# A helical minibinder on a response regulator

The starting design was a 66-residue minibinder, its two helices lying across a response regulator from Burkholderiales genera incertae sedis. All structures and binding outcomes here were computed, and none was measured in an experiment.

Target sequence: MRILIVDDDADAARGLADLLLFYGHQALVAHSATEGLRLGEVLRPEVVITDIGMPGVSGLEAARLFRQTGWGSHARLIALTGWPAARAHARILKAGFFAHLRKPVEIAELLLALPTQDTGWGVPAGQAAEAPNASCAGG

Starting binder: MSESDRELIALLRILMRIARRKLEAATEAFLSRPSSPESDRRFVRLFDEFSEQAPLYHRAIRALRQ

Computed backbone of the complex, before any changes:
Amino acid sequence: MRILIVDDDADAARGLADLLLFYGHQALVAHSATEGLRLGEVLRPEVVITDIGMPGVSGLEAARLFRQTGWGSHARLIALTGWPAARAHARILKAGFFAHLRKPVEIAELLLALPTQDTGWGVPAGQAAEAPNASCAGG
Amino acid sequence: MSESDRELIALLRILMRIARRKLEAATEAFLSRPSSPESDRRFVRLFDEFSEQAPLYHRAIRALRQ
Repeated sequence: MRILIVDDDADAARGLADLLLFYGHQALVAHSATEGLRLGEVLRPEVVITDIGMPGVSGLEAARLFRQTGWGSHARLIALTGWPAARAHARILKAGFFAHLRKPVEIAELLLALPTQDTGWGVPAGQAAEAPNASCAGG
Repeated sequence: MSESDRELIALLRILMRIARRKLEAATEAFLSRPSSPESDRRFVRLFDEFSEQAPLYHRAIRALRQ
């Protein structure tokens, strides 16, 4: 699985890359939308993790740029946010993100947001961010 | 967990960070040059090699911790 992290905060990006690697996932890091576009064109990642950090538009705008690419239209976009979940949720989904993760990132939420590399895991990739009520078997 | 198991886990974590730093350096070098089909394929192959190693490190650490 090919993962791209887009975050202009080098320390935050390094921390996330270290966390992913500790749990068995290598990721590339881009420090700007421009770097993200260039690396994405070559890597054609299945997952893009974009820090939207502030209520500013840079991460949300990057998502729109990625969605306009051939590779980005098929990538799972995951937002990292410091915003309260209820306030950020609608804006994040409107921007085309599959899911969002609150900082500090919890490993269980991070791993659940990734697509399965095998068909052996029962959760479809398109339903992770919109998991319904407790009657849905999440296990 | 024995003291030698702790030392092996520490070594594995160092190796993981070295691998990530090598990938970071290769990424910076890749971004500093014009793209070409051969350069692009070589970079992707390098990333895939590092990505294939990551589960092995994770599995080894888990085995040492139980």

The binder's Phe47 rested on the target's strands around Leu28, beside a salt bridge from binder Asp48 to target Arg2. On one side, binder Phe30 and Leu31 covered the target helix carrying Arg38, Leu39 and Val42. On the other, binder Arg13, Met16 and Arg20 met the helix carrying Asp18, Leu21 and Phe22. Each mutant was built from, and compared with, the best design so far, called the template.

## 1. Positions 13, 16 and 33

Changing Arg13 to Leu, Met16 to Lys and Arg33 to Gln was predicted to be damaging. On the first helix, Leu13 and Lys16 both let go of target Phe22, though Lys16 still touched target Leu21. In the loop, Gln33 kept the backbone hydrogen bond to target Arg38. Uncovering the aromatic ring may explain the cost, and the starting design remained the template.

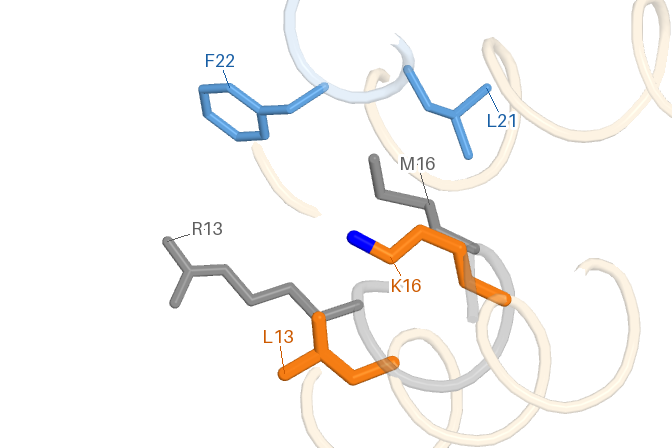
Met16 to Lys and Arg13 to Leu near target Leu21 and Phe22, with old side chains gray, new ones orange and target residues blue. These views use one predicted model apiece and draw its polar contacts as dashes; the text follows the consensus of the predictions, so the two can differ.

## 2. Positions 17, 23 and 33

Arg17 to Lys, Leu23 to Asn and Arg33 to Leu were together predicted to be severely damaging. Leu23 had lain against target Gln26 and Leu28, which the polar asparagine only grazed, suggesting a loss of nonpolar cover. Lys17 merely brushed target Asp18, and the loop's backbone hydrogen bond survived.

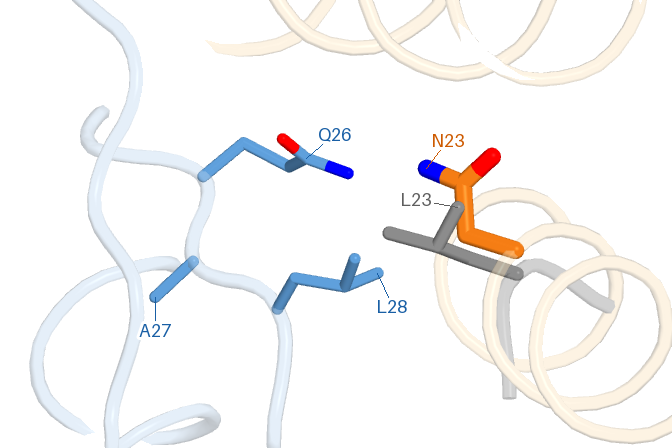
Leu23 to Asn beside target Gln26, Ala27 and Leu28.

## 3. Positions 30, 31 and 48

With Phe30 to Lys, Leu31 to Ile and Asp48 to Gln, the mutant was predicted to be badly damaged. Lys30 still reached target Leu39 and Val42 but lost its backbone hydrogen bond to target Arg38, against which Ile31 no longer packed. Neutral Gln48 gave up the salt bridge to target Arg2, and the binder shifted. Any of these could have contributed.

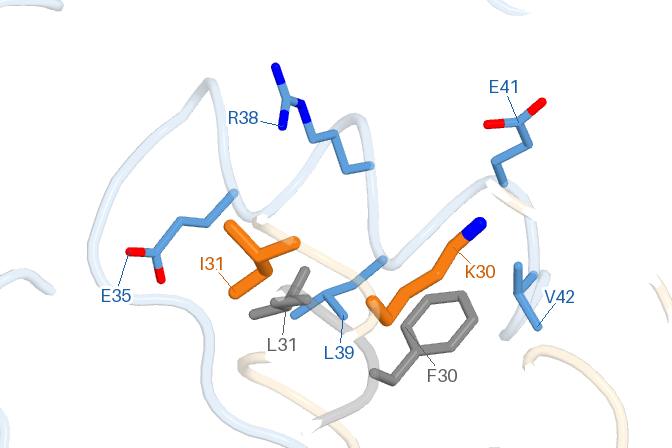
Leu31 to Ile and Phe30 to Lys near target Glu35, Arg38, Leu39 and Val42.

## 4. Positions 51, 55 and 62

Ser51 to Val, Pro55 to His and Arg62 to Glu, all on the second helix, were predicted to be advantageous. The old residues had made little or no contact. Val51 now packed on target Leu21 and Gln26, while Glu62 reached target Phe22. His55 lay on target Leu21 and Gly24 and hydrogen-bonded to the backbone of target His25.

The second helix seemed to take over this patch, as binder Arg13, Met16 and Arg20 lost contacts there. All three edits entered the template.

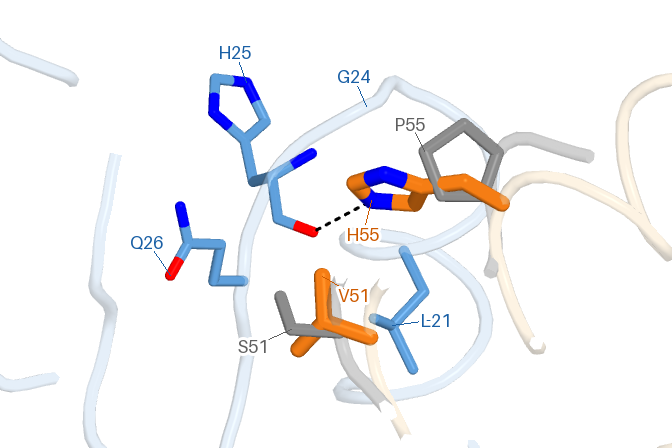
Pro55 to His and Ser51 to Val near target Leu21, Gly24, His25 and Gln26, with the old binder laid onto the new pose.

## 5. Positions 40, 48 and 51

The combination of Asp40 to Gln, Asp48 to Asn and Val51 to Ala was predicted to be highly damaging, and the binder could not be placed reliably. The original residues had supplied contact with target Val42, the salt bridge to target Arg2 and packing on target Leu21 and Gln26. Losing charge and bulk together may have loosened several anchors.

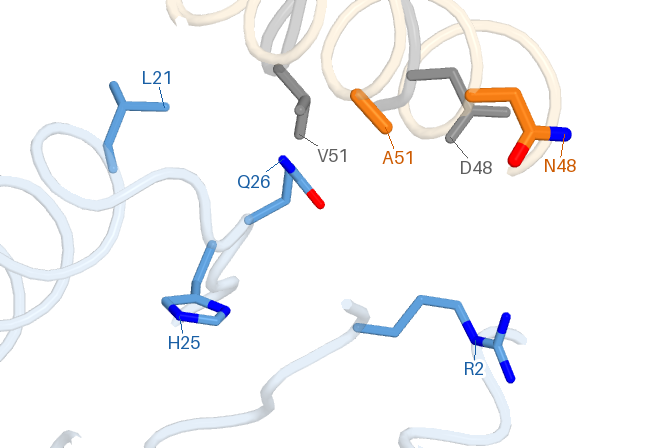
Val51 to Ala and Asp48 to Asn near target Arg2, Leu21, His25 and Gln26.

## 6. Positions 16, 51 and 58

Met16 to Leu, Val51 to Gly and His58 to Asp were predicted to be very damaging. Gly51 scarcely met the target, and Asp58 only skimmed target Leu21 and Phe22, where the histidine ring had rested. Glycine tends to destabilize helices, and a carboxylate makes poor cover for a greasy patch. Met16 had little contact to lose.

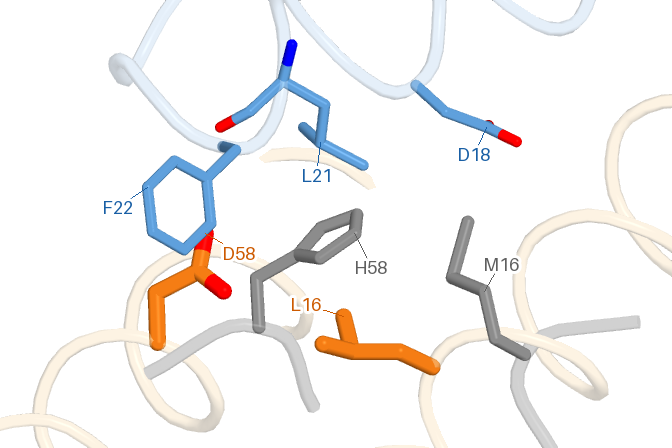
His58 to Asp and Met16 to Leu near target Asp18, Leu21 and Phe22.

## 7. Positions 27, 47 and 50

For Thr27 to Met, Phe47 to Val and Phe50 to Tyr, the prediction was again severe damage. Met27 added contact with target Val29, but Val47 kept only target Leu28 and Leu43, losing Gln26 and Ala27. Tyr50 left target Leu21. Valine was probably too small to span the strands as the ring had.

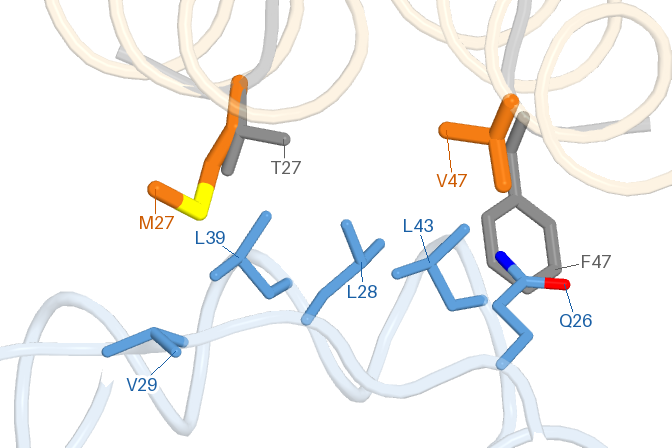
Phe47 to Val and Thr27 to Met near target Gln26, Leu28, Val29, Leu39 and Leu43, with the old binder laid onto the new pose.

## 8. Positions 24, 26 and 30

Glu24 to Ser, Ala26 to Ser and Phe30 to His were predicted to be tolerated, with little net change. Ser24 lost a salt bridge to target Arg14, Ser26 stayed clear of the target, and His30 kept only a glancing contact with target Val42. Binder Arg13, Met16 and Arg20 returned to the target's Leu21 and Phe22 patch, perhaps compensating. The template was retained.

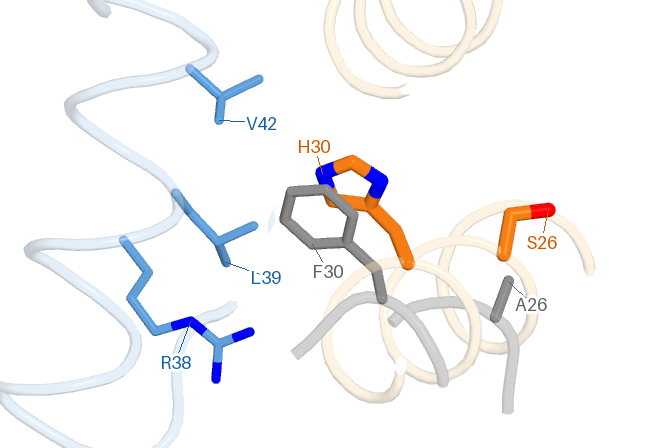
Phe30 to His and Ala26 to Ser near target Arg38, Leu39 and Val42.

## 9. Positions 23, 40 and 62

Replacing three residues, Leu23 to Lys, Asp40 to Ser and Glu62 to Asp, was predicted to be strongly damaging. Lys23 still touched target Leu28 but brought a charge near it. The shorter Ser40 and Asp62 drew back from target Val42 and Phe22, respectively. Binder Asp48 also lost its salt bridge, so the cost may have been widely spread.

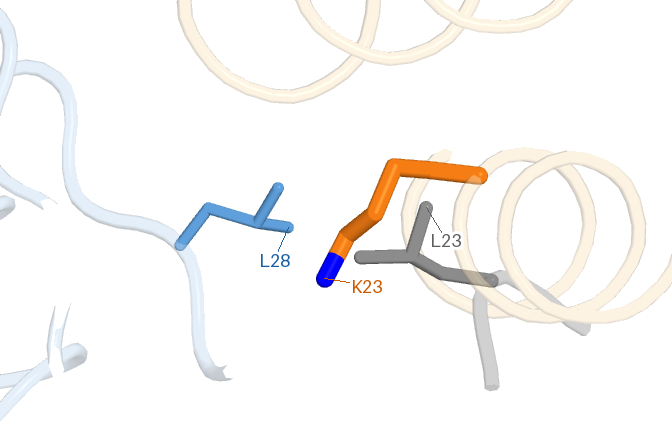
Leu23 to Lys beside target Leu28.

## 10. Positions 35, 54 and 58

Ser35 to Pro, Ala54 to Ser and His58 to Tyr were predicted to be advantageous as a set. Pro35 packed against target Arg38, which serine had only brushed, and may have stiffened the loop. Ser54 stayed on target Leu21. Tyr58 kept histidine's partners, target Leu21 and Phe22, plausibly covering them better with its larger ring. This mutant became the template.

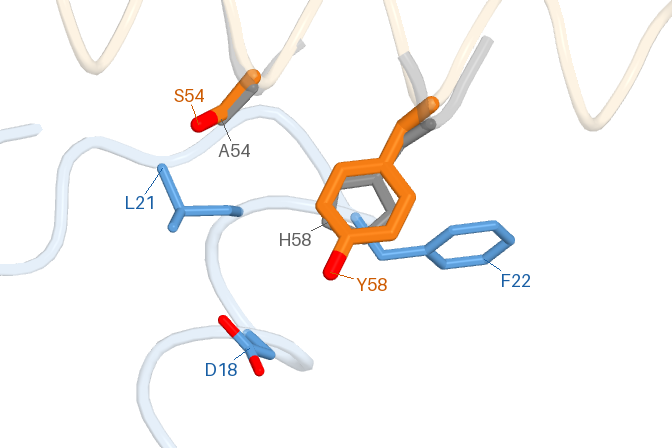
His58 to Tyr and Ala54 to Ser near target Asp18, Leu21 and Phe22.

## 11. Positions 20, 58 and 62

A mutant carrying Arg20 to Leu, Tyr58 to Leu and Glu62 to Met was predicted to be damaged. Leu20 packed on target Ala17, Asp18 and Leu21 but could not keep the salt bridge to Asp18. Leu58 left its patch for target Trp121, and Met62 found no lasting partner. The binder shifted, bringing its Arg21 near target Arg14, a likely repulsion.

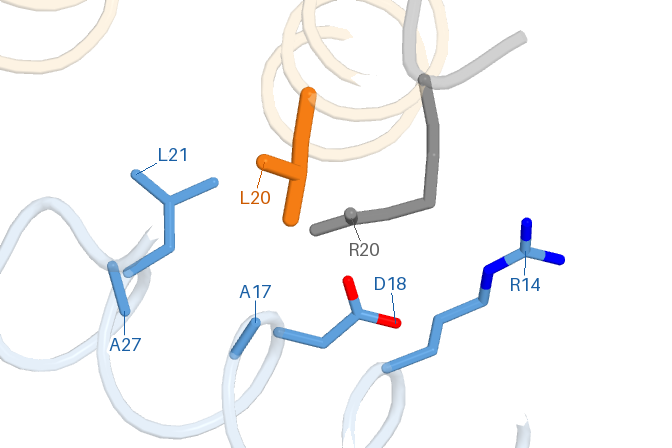
Arg20 to Leu near target Arg14, Ala17, Asp18 and Leu21.

## 12. Positions 16, 20 and 50

Met16 to Leu, Arg20 to Tyr and Phe50 to Tyr were predicted to be extremely damaging, and no dependable binding arrangement emerged. Met16 had been out of contact. Likelier causes were the removal of the charge paired with target Asp18, or the hydroxyl added to a ring that had rested on target Leu21.

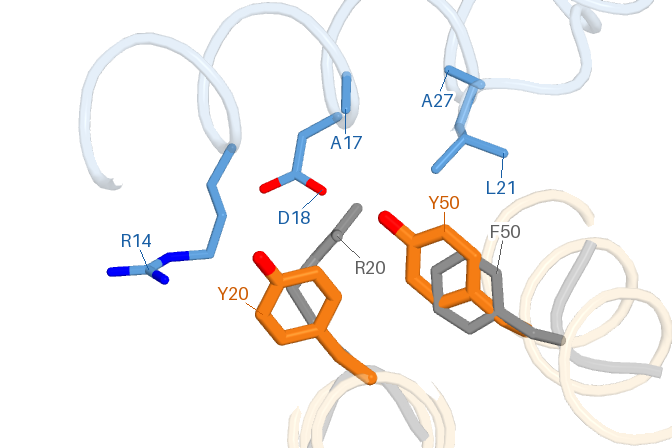
Arg20 to Tyr and Phe50 to Tyr near target Arg14, Asp18 and Leu21, with the mutant laid onto the template's pose.

## 13. Positions 24, 30 and 31

Together, Glu24 to Asp, Phe30 to Tyr and Leu31 to Phe were predicted to be heavily damaging. Asp24 and Phe31 kept their predecessors' partners. Tyr30 hydrogen-bonded to target Arg38 but abandoned target Leu39 and Val42, and binder Thr27 and Phe43 lost contacts there too. The bulkier pair may have disturbed the fit along this helix.

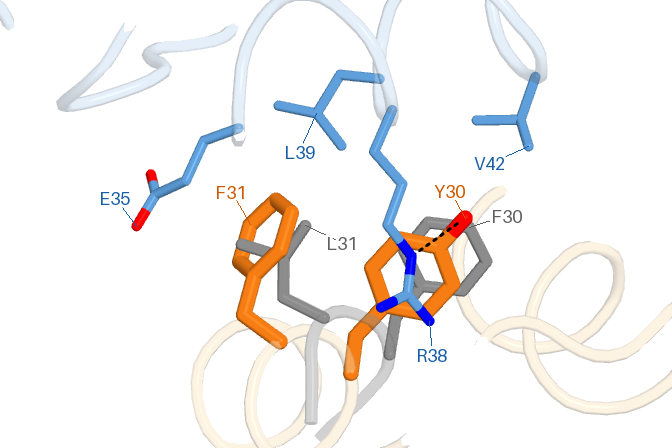
Leu31 to Phe and Phe30 to Tyr near target Glu35, Arg38, Leu39 and Val42.

## 14. Positions 30, 47 and 48

The edits Phe30 to Asp, Phe47 to Tyr and Asp48 to Tyr were predicted to be severely damaging, leaving the binder's position uncertain. They put a charge where a ring had covered target Leu39 and Val42, added a hydroxyl near target Leu28 and Leu43, and removed the partner of target Arg2. Their separate costs were unknown.

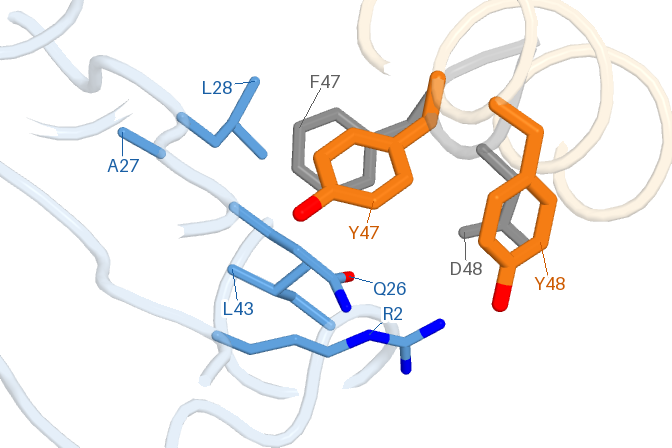
Phe47 to Tyr and Asp48 to Tyr near target Arg2, Gln26, Leu28 and Leu43, with the mutant laid onto the template's pose.

## 15. Positions 53, 54 and 55

Gln53 to Asp, Ser54 to Ala and His55 to Asn were predicted to be tolerated, roughly matching the template without replacing it. Position 53 remained out of contact. Ala54 moved from target Leu21 to Gln26, and Asn55 traded histidine's contacts for a hydrogen bond to that glutamine. Renewed packing by the first helix may have offset the losses.

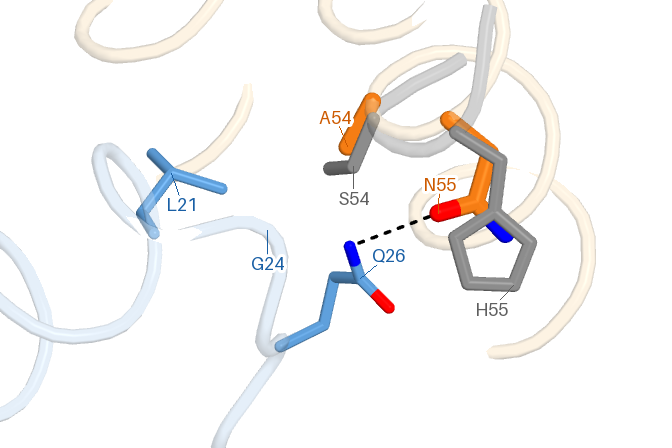
His55 to Asn and Ser54 to Ala near target Leu21, Gly24 and Gln26, with the old binder laid onto the new pose.

## 16. Positions 24, 44 and 47

Glu24 to Val, Val44 to Asn and Phe47 to Asp were predicted to be deeply damaging, with no trustworthy placement. Val44 and Phe47 had covered target Val42, Leu28 and Leu43, where polar replacements would probably be costly to bury. The salt bridge to target Arg14 was also removed, though an earlier mutant had managed without it.

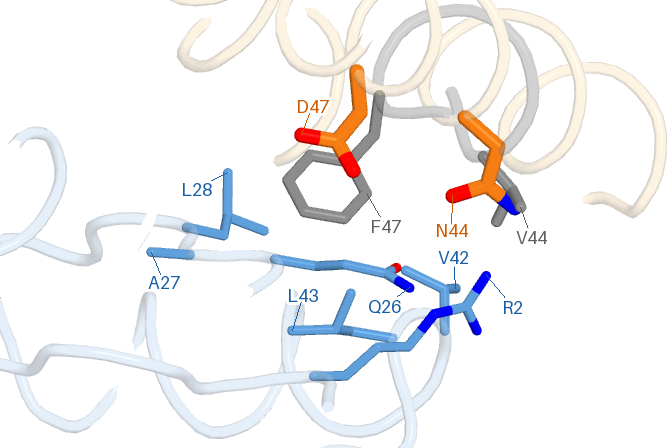
Phe47 to Asp and Val44 to Asn near target Leu28, Val42 and Leu43, with the mutant laid onto the template's pose.

## 17. Positions 35, 36 and 50

When Pro35 to Tyr, Ser36 to Asp and Phe50 to Tyr were combined, the predicted damage was large. Both loop residues lost touch with target Arg38, and binder Val44 left target Val42, but Tyr50 stayed on target Leu21. These modest changes did not fully explain the outcome.

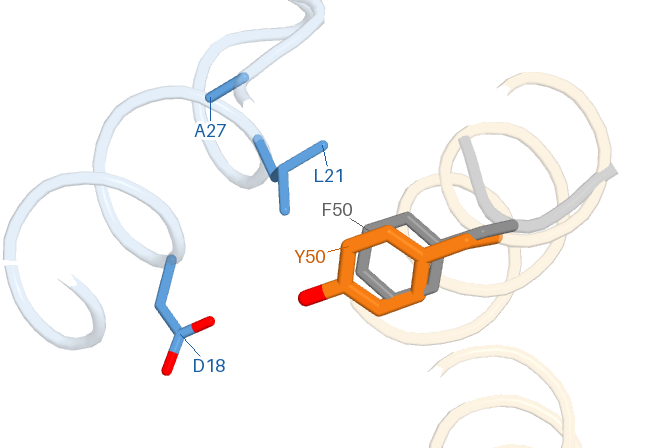
Phe50 to Tyr near target Asp18, Leu21 and Ala27.

## 18. Positions 31, 44 and 58

Leu31 to Ser, Val44 to Ala and Tyr58 to Leu were predicted to be damaging. Ser31 hydrogen-bonded to target Glu35 but left target Arg38 and Leu39, and Ala44 hardly reached target Val42. As the binder shifted, Leu58 kept target Phe22 but exchanged Leu21 for Trp121. The new hydrogen bond apparently did not repay the lost packing.

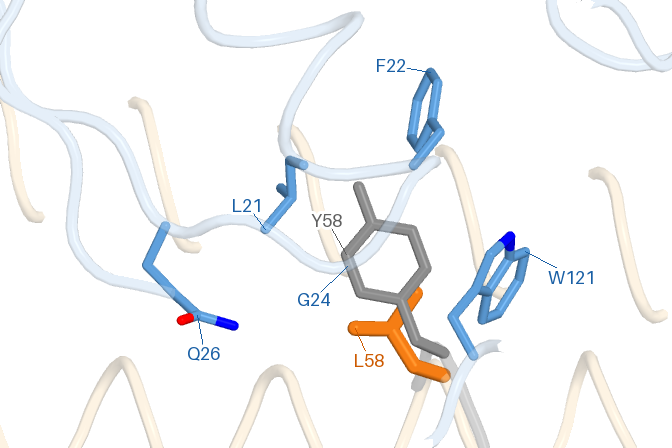
Tyr58 to Leu near target Leu21, Phe22 and Trp121, with the old binder laid onto the new pose.

## What this target wants from a binder

The best design was mutant 10, with a confidently modelled interface and better predicted binding than the start. It carried Val51, His55 and Glu62 from mutant 4, plus Pro35, Ser54 and Tyr58.

Final binder: MSESDRELIALLRILMRIARRKLEAATEAFLSRPPSPESDRRFVRLFDEFVEQSHLYYRAIEALRQ

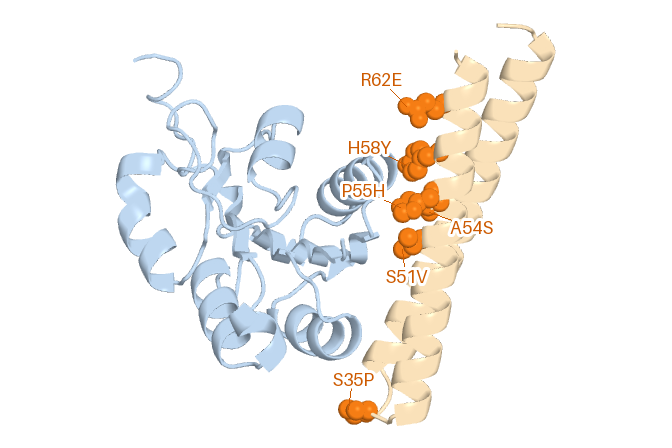
The final complex, with the target pale blue, the binder pale orange and side chains that differ from the start as orange spheres.

Because edits always came in groups, preferences at single positions remained inferences. The predictions favored a nonpolar center, with binder Phe47 across the target's strands and binder Leu31, Phe43 and Val44 along the target's Leu39 and Val42 surface. Binder Phe30 suited that surface too, although histidine was tolerated in one combination.

Around target Leu21, Phe22 and Gln26, they favored binder Phe50, Val51 and an aromatic ring at 58. Binder positions 54 and 55 allowed some variation, and Pro35 suited the loop. At the edges, they favored binder Asp48 opposite target Arg2 and binder Arg20 opposite target Asp18.

They argued against shrinking binder positions 44, 47 and 51, placing polar residues at 23 or charges at 30, 47 and 58, and turning Phe30, Phe47 or Phe50 into tyrosine.